# Side-chain chemistry at an exposed strand edge of a bacterial thioesterase

An exposed β-strand poses a particular chemical problem. Its backbone amides and carbonyls already hydrogen-bond to water, so a partner must replace those bonds while fitting the polar and nonpolar side chains around them. Here a 92-residue minibinder addresses such a site on a bacterial thioesterase. All structures and binding outcomes below come from calculation, not experiment.

Target sequence: MSSPQLPLASGLEATFEKVVPFEWTIAHYNPSLPAILSTPSMIAMMEIAAARAVECALPEGMMTLGTRIEIDHLKSCPQGSTVTAWARLDKIDGRFLYFEVEARHGNVVLGRGRVGRAIVDTKRFIKASGA

Starting binder: GVLERFTLILRIAPDNPYALDDLKEILRYFAGELVKYGIDPFRFESAFERVLDEEYVEGRSDGVIFTFEYDKETNTLTIIVEEDEDEDEDEQ

A model of the two together, with the target as the first chain:
Amino acid sequence: MSSPQLPLASGLEATFEKVVPFEWTIAHYNPSLPAILSTPSMIAMMEIAAARAVECALPEGMMTLGTRIEIDHLKSCPQGSTVTAWARLDKIDGRFLYFEVEARHGNVVLGRGRVGRAIVDTKRFIKASGA
Amino acid sequence: GVLERFTLILRIAPDNPYALDDLKEILRYFAGELVKYGIDPFRFESAFERVLDEEYVEGRSDGVIFTFEYDKETNTLTIIVEEDEDEDEDEQ
């Protein structure tokens, strides 16, 4: 349970890549708008990348939970674009983890910044949040 | 609980003609995040509706202190939600 496959250390990184579906565009919630990637969808991709970056370095029974989002959304891209979110663990402060994040379409940076996630016990979190 | 503090600071490029519409969806995304912490987002529905026009909304509800701020000049949304350590538990 307490022996993860990798040490938890700065420099851990991962990506998450997706072809932008209609449901991730601002047109999904307002059909009068163009079908371009929404900010919440970009942020969700960054959060997924950050969670993946540390997944194999967490003890069994532990997960991470988002606690901080500091993001600039600089540009967008249309439905059908391939977007890659990248995250790298930069700082560890007890159970708090801080990541640099970036989302791209090709060589175009769509957004960048930092996210924080806290290590939590999965069973305790499910019990507390489900009550 | 598991929620200690949640912070969002988001800046959308000032020349984005869809910034206001996208910011409304950020508030909906944030509501979904509150559910993960066991917080009913209906408690904040009025604040969500008001912050983009009033630029500052704060309050306290059900063991949580919240602050929502929107700076129209920079298209920057700041949301802080944290546990209210001073709330009495219902033990009576």

The binder's first strand pairs with target T67, I69, I71 and H73, while its first helix lies across target T39, P40 and I43. Each trial mutates the parent, the best design so far.

## 1. F6K+I26Y

Binder F6 rests on target G66 and T67, and binder I26 on target T39 and P40. Predicted binding is essentially unchanged, so the parent stays. K6 hydrogen-bonds to the target's G66 backbone. Y26 trades T39 for target I43, which binder Y29 releases, suggesting that packing is merely redistributed.

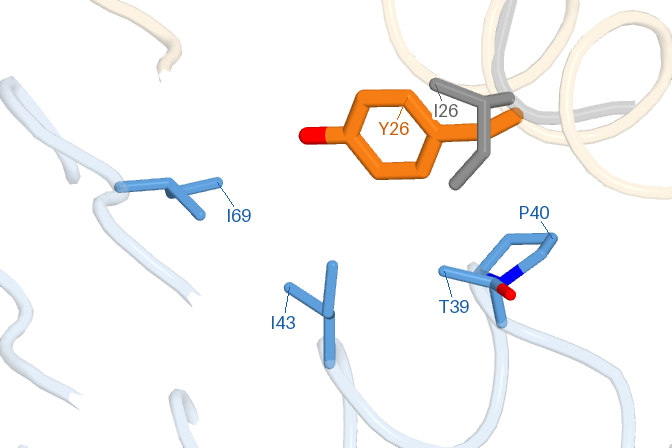
Binder I26Y near target T39, P40 and I43, with the old side chain gray, the new one orange and target residues blue. The close-ups each come from a single predicted structure, whose polar contacts are dashed; the text goes by what most predictions agree on, which may be fewer bonds.

## 2. D22H+I26V

Binder D22 hydrogen-bonds to the side chain and backbone of target T39, and binder I26 lies against T39 and P40. The modelled interaction gets stronger, and this variant becomes the parent.

H22 preserves the hydrogen bonding and adds packing on target I26 and S38, while V26 retains the isoleucine's partners. Binder R28 gains contact with target Y29, and binder Y29 loses target I43. Histidine plausibly offers more surface and is easier to bury than a carboxylate, although the mutations are not tested separately.

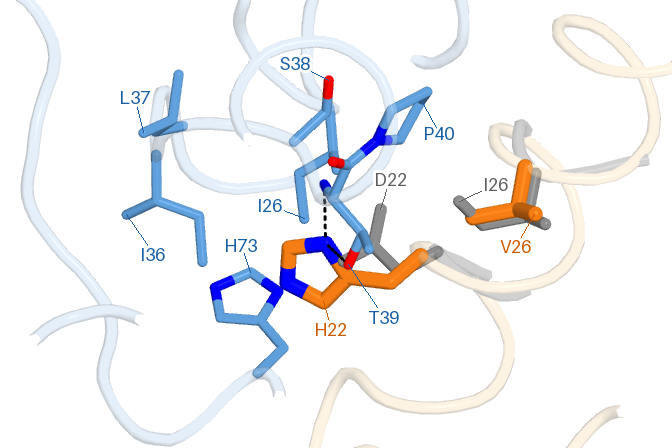
Binder D22H+I26V beside target I26, S38, T39 and P40.

## 3. V2L+F6Y

Binder V2 touches target V120 and makes a backbone hydrogen bond to R95, while binder F6 now covers target G66, T67 and I69. The variant outperforms the parent in silico and replaces it.

L2 gives up the R95 bond but nestles among target L65, V120, F125 and A128, and Y6 keeps G66 and T67. Binder Y29 regains target I43 and binder K36 reaches L65, though binder E33 approaches the like-charged target E47. Fuller burial of a hydrophobic patch by leucine is a likely explanation, but tyrosine may contribute.

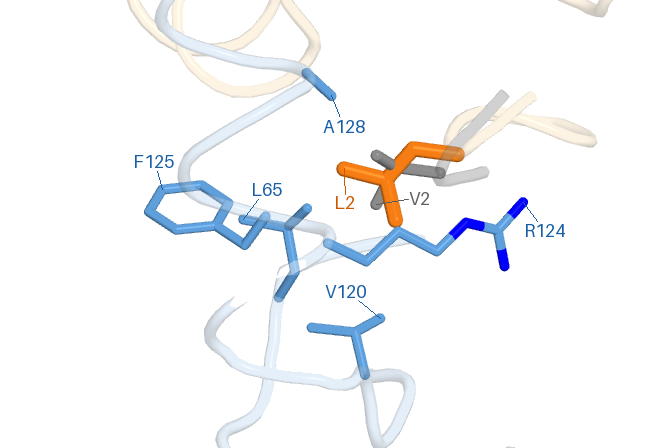
Binder V2L among target L65, V120, F125 and A128.

## 4. Y6F+G32P

Binder Y6 sits on target G66 and T67, whereas G32, in the first helix, has no lasting target contact. This pair is predicted to bind worse and is dropped.

F6 shifts to T67 and I69, and P32 stays off the interface. Despite some new packing, salt bridges from binder E4 to target R95 and binder R11 to target D72 disappear. Proline lacks the amide hydrogen a helix needs and may distort it, but removal of the tyrosine hydroxyl could also matter.

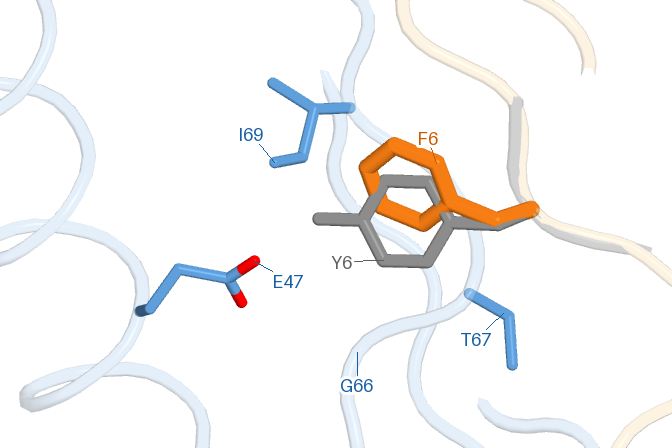
Binder Y6F near target G66, T67 and I69.

## 5. E49D+D71N

Neither binder E49, in the second helix, nor D71, in the third strand, persistently touches the target. The modelled interaction holds level, and the parent is retained. The replacements also make no steady contact, which probably explains the indifference.

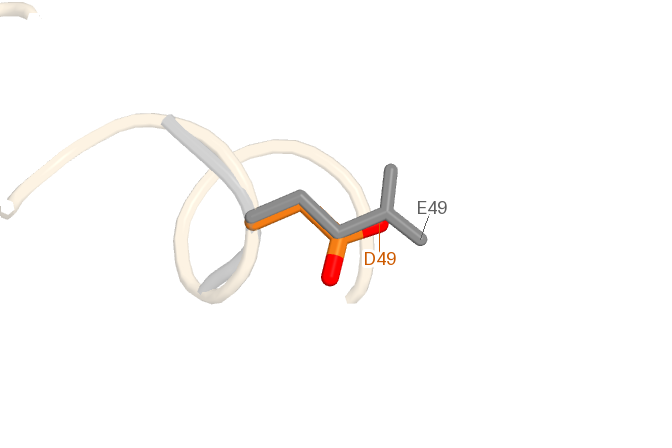
Binder E49D, with no target residue near enough to draw.

## 6. T7E+T78I

Binder T7 pairs through its backbone with target T67 and I69 and leans on R68, while binder T78 lies outside the interface. The variant performs like the parent in silico and is set aside. E7 keeps its contacts and forms a salt bridge with R68, and I78 remains uninvolved. The cost of shedding water may offset the ion pair's attraction.

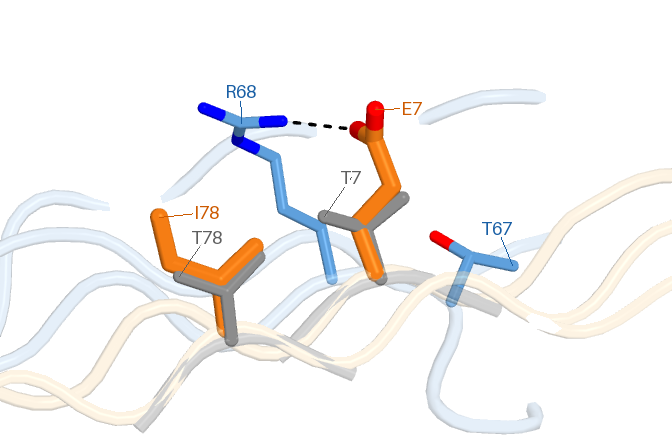
Binder T7E+T78I, with target T67 and R68.

## 7. L8F+L10M

On the pairing strand, binder L8 contacts target I69, and L10 contacts target T39 and I71. No clear change in binding is predicted, so both leucines stay. F8 still meets I69, and M10 extends to target I43, D72 and H73, but binder V26 loses target P40. Larger side chains seem to rearrange an already adequate fit.

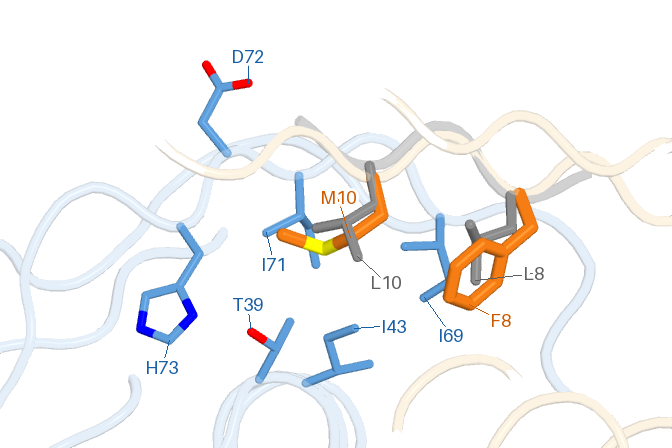
Binder L8F+L10M against target T39, I43, I69 and I71.

## 8. T7E+Y70F

Binder T7, beside target R68, is mutated again, now with binder Y70, which has no stable target partner. Expected binding is about the same, and neither mutation is kept. The E7 salt bridge to R68 reappears, while F70 adds no contact, reinforcing the inference that this ion pair is worth little.

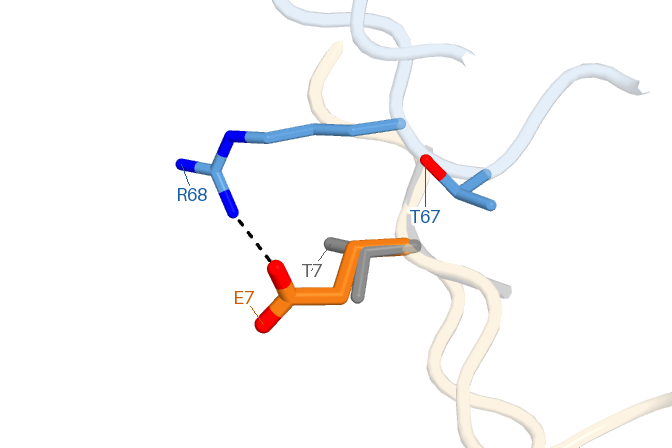
Binder T7E beside target T67 and R68.

## 9. E25Q+V35A

In the binder's first helix, E25 touches target I26 and P40, and V35 only grazes target S129. The computed result is a tie, leaving the parent in place. Q25 adds a hydrogen bond to the target's I26 backbone and packing on its Y29, while A35 remains peripheral. These additions bring no evident benefit.

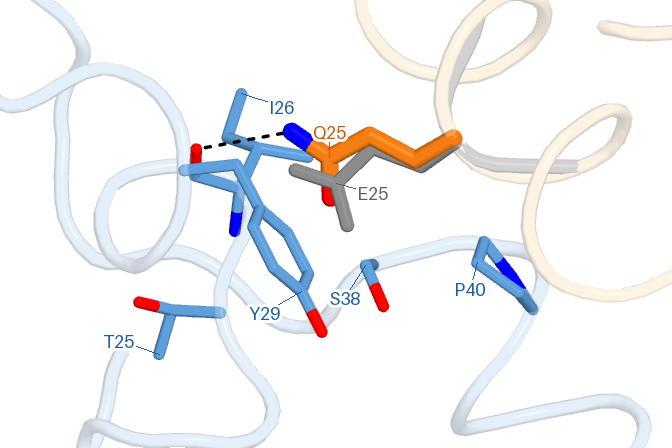
Binder E25Q near target I26, Y29 and P40.

## 10. R11D+R28H

Binder R11 pairs its backbone with target I71 and H73 and forms a salt bridge with D72, and binder R28 rests on target Y29. The variant is predicted to bind far worse and is rejected.

No reliable complex emerges, so new contacts cannot be assigned. Aspartate would face the negative D72 and is a poor strand former, making it the likelier cause, though R28H cannot be excluded.

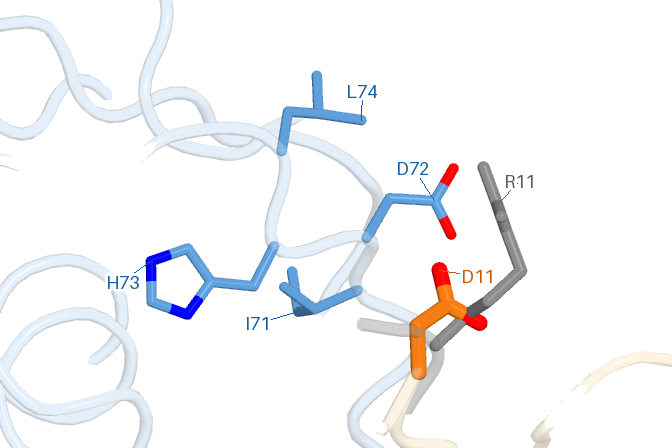
Binder R11D, overlaid on the parent's pose, near target I71, D72 and H73.

## 11. E4P+E25R

Binder E4 forms a loop salt bridge with target R95, and binder E25 contacts target I26 and P40. In silico the variant matches the parent, which is kept. P4 packs against target T67 and F96, R25 against target Y29 and P40, and binder Y6 reaches target I69. New packing may compensate for the lost bridge, and the charge at position 25 seems unimportant.

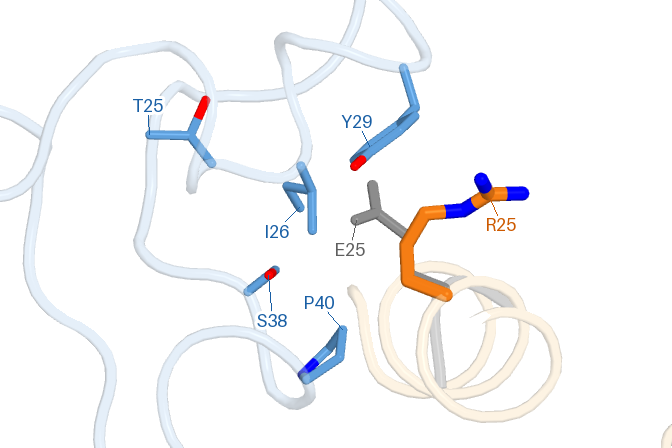
Binder E25R near target I26, Y29 and P40.

## 12. E4F+E25D

The same binder glutamates change: E4, paired with target R95, and E25, against target I26 and P40. Modelled binding hardly moves, and the parent continues. F4 merely brushes target R95 and F96, D25 retains only P40, and binder Y6 again gains target I69. The R95 bridge appears dispensable.

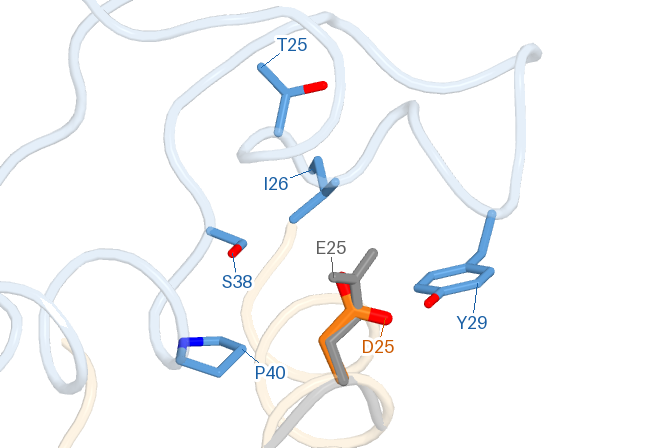
Binder E25D near target I26, Y29 and P40.

## 13. R11H+H22Y

Binder R11 supplies the salt bridge to target D72, while binder H22 hydrogen-bonds to target T39 and packs on its I26 and S38. A weaker binder is expected from this pair, which is discarded.

H11 maintains strand pairing and touches D72 without the ion pair. Y22 keeps target I26 but moves toward I36 and H73, abandoning T39, and binder V26 loses target P40. Either lost polar interaction could account for the decline.

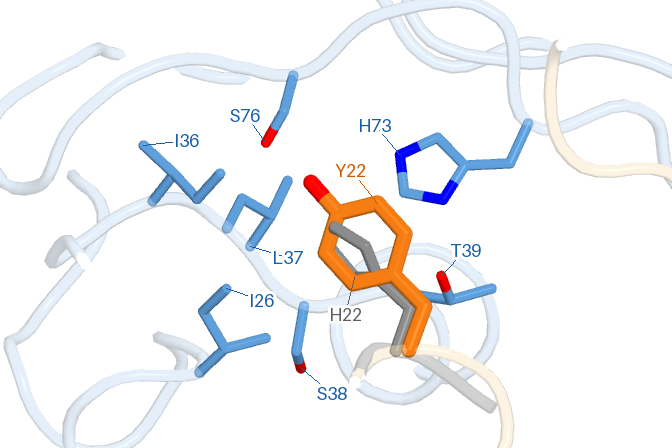
Binder H22Y near target I26, I36, T39 and H73.

## 14. E25A+Y37S

Binder E25 lies against target I26 and P40, and binder Y37 covers target L65 while hydrogen-bonding to the G66 backbone. The variant underperforms in silico, so the parent stands.

A25 still touches target Y29 and P40, but S37 has no steady partner. Binder L3 moves onto target L65 and T67, while binder L2, E4 and Y29 lose target V120, R95 and I43, respectively. Given the tolerance at position 25, the likelier cause is that serine cannot match tyrosine's reach.

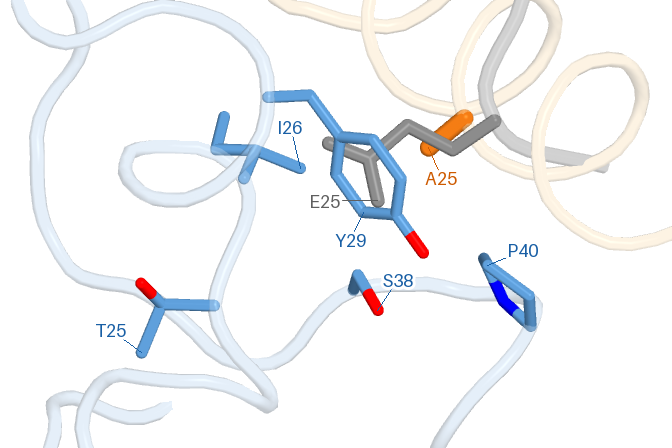
Binder E25A near target I26, Y29 and P40.

## 15. N16H+E25K

Binder N16, in a loop, skims target S76, and binder E25 meets target I26 and P40. Predicted affinity stays comparable, and neither mutation is adopted. H16 hydrogen-bonds to target H73 and packs on H73, K75 and S76, while K25 contacts target Y29 and P40. The added contacts do not explain the flat result.

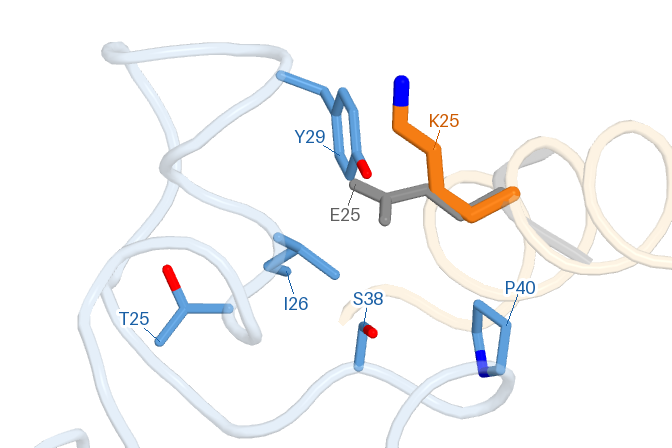
Binder E25K near target I26, Y29 and P40.

## 16. I9P+V26T

Binder I9 pairs with the backbone of target I69 and I71 and rests on E70, while binder V26 covers target T39 and P40. The modelled interaction gets much weaker, and the variant is abandoned.

It yields no trustworthy bound structure. Proline cannot donate a backbone hydrogen bond and probably breaks the strand pairing, although threonine's hydroxyl may also be costly to bury.

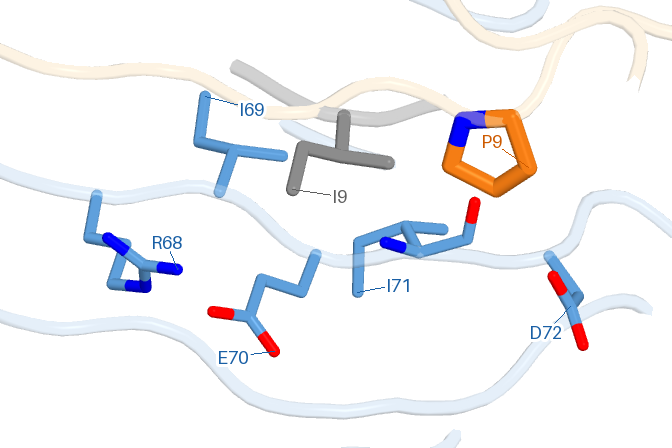
Binder I9P, superimposed on the parent's pose, beside target I69, E70 and I71.

## 17. E25L+V26I

Binder E25 contacts target I26 and P40, and neighbouring V26 contacts target T39 and P40. The variant is predicted to bind about equally well, so the parent remains. L25 adds target Y29, and the restored isoleucine keeps valine's partners. This suggests, without isolating it, that D22H supplied most of the gain in trial 2.

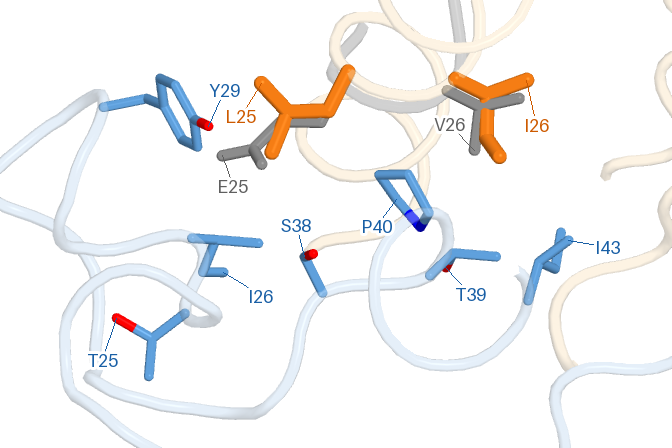
Binder E25L+V26I against target I26, Y29, T39 and P40.

## The resulting design

The best design comes from trial 3 and carries V2L+F6Y+D22H+I26V. It has a confidently modelled interface and is predicted to bind far better than the starting sequence.

Final binder: GLLERYTLILRIAPDNPYALDHLKEVLRYFAGELVKYGIDPFRFESAFERVLDEEYVEGRSDGVIFTFEYDKETNTLTIIVEEDEDEDEDEQ

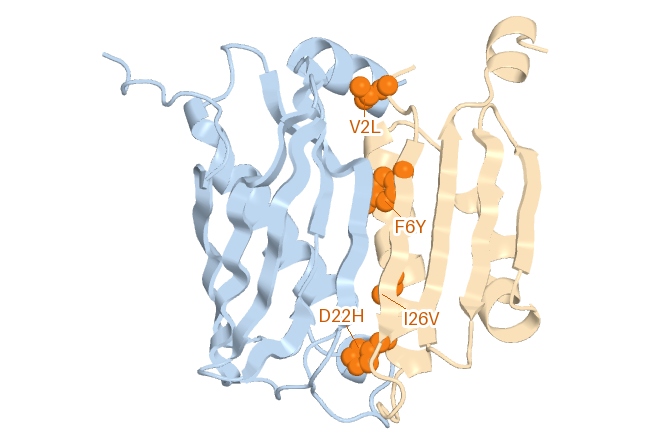
The final complex, with the target pale blue, the binder pale orange and side chains that differ from the start as orange spheres.

## What the target wants

The predictions favor an unbroken binder strand whose positions 7, 9 and 11, continuing to 13, pair with the target backbone from T67 to H73. Nonpolar residues at 8 and 10 cover target I69 and I71, and arginine at 11 complements target D72.

Around this strand, the favored design places leucine at 2 in the target's L65/V120/F125/A128 patch, histidine at 22 bonding to target T39, and valine or isoleucine at 26 over T39 and P40. Tyrosines at 6 and 37 flank target G66. Positions 4 and 25 accept varied chemistry, and an added salt bridge to target R68 brings no predicted gain.

Because mutations come in pairs, the warnings are inferences. The models argue against proline in the pairing strand or first helix, loss of the positive charge facing target D72, a ring at 22 that forfeits the T39 hydrogen bonds, and a small side chain at 37.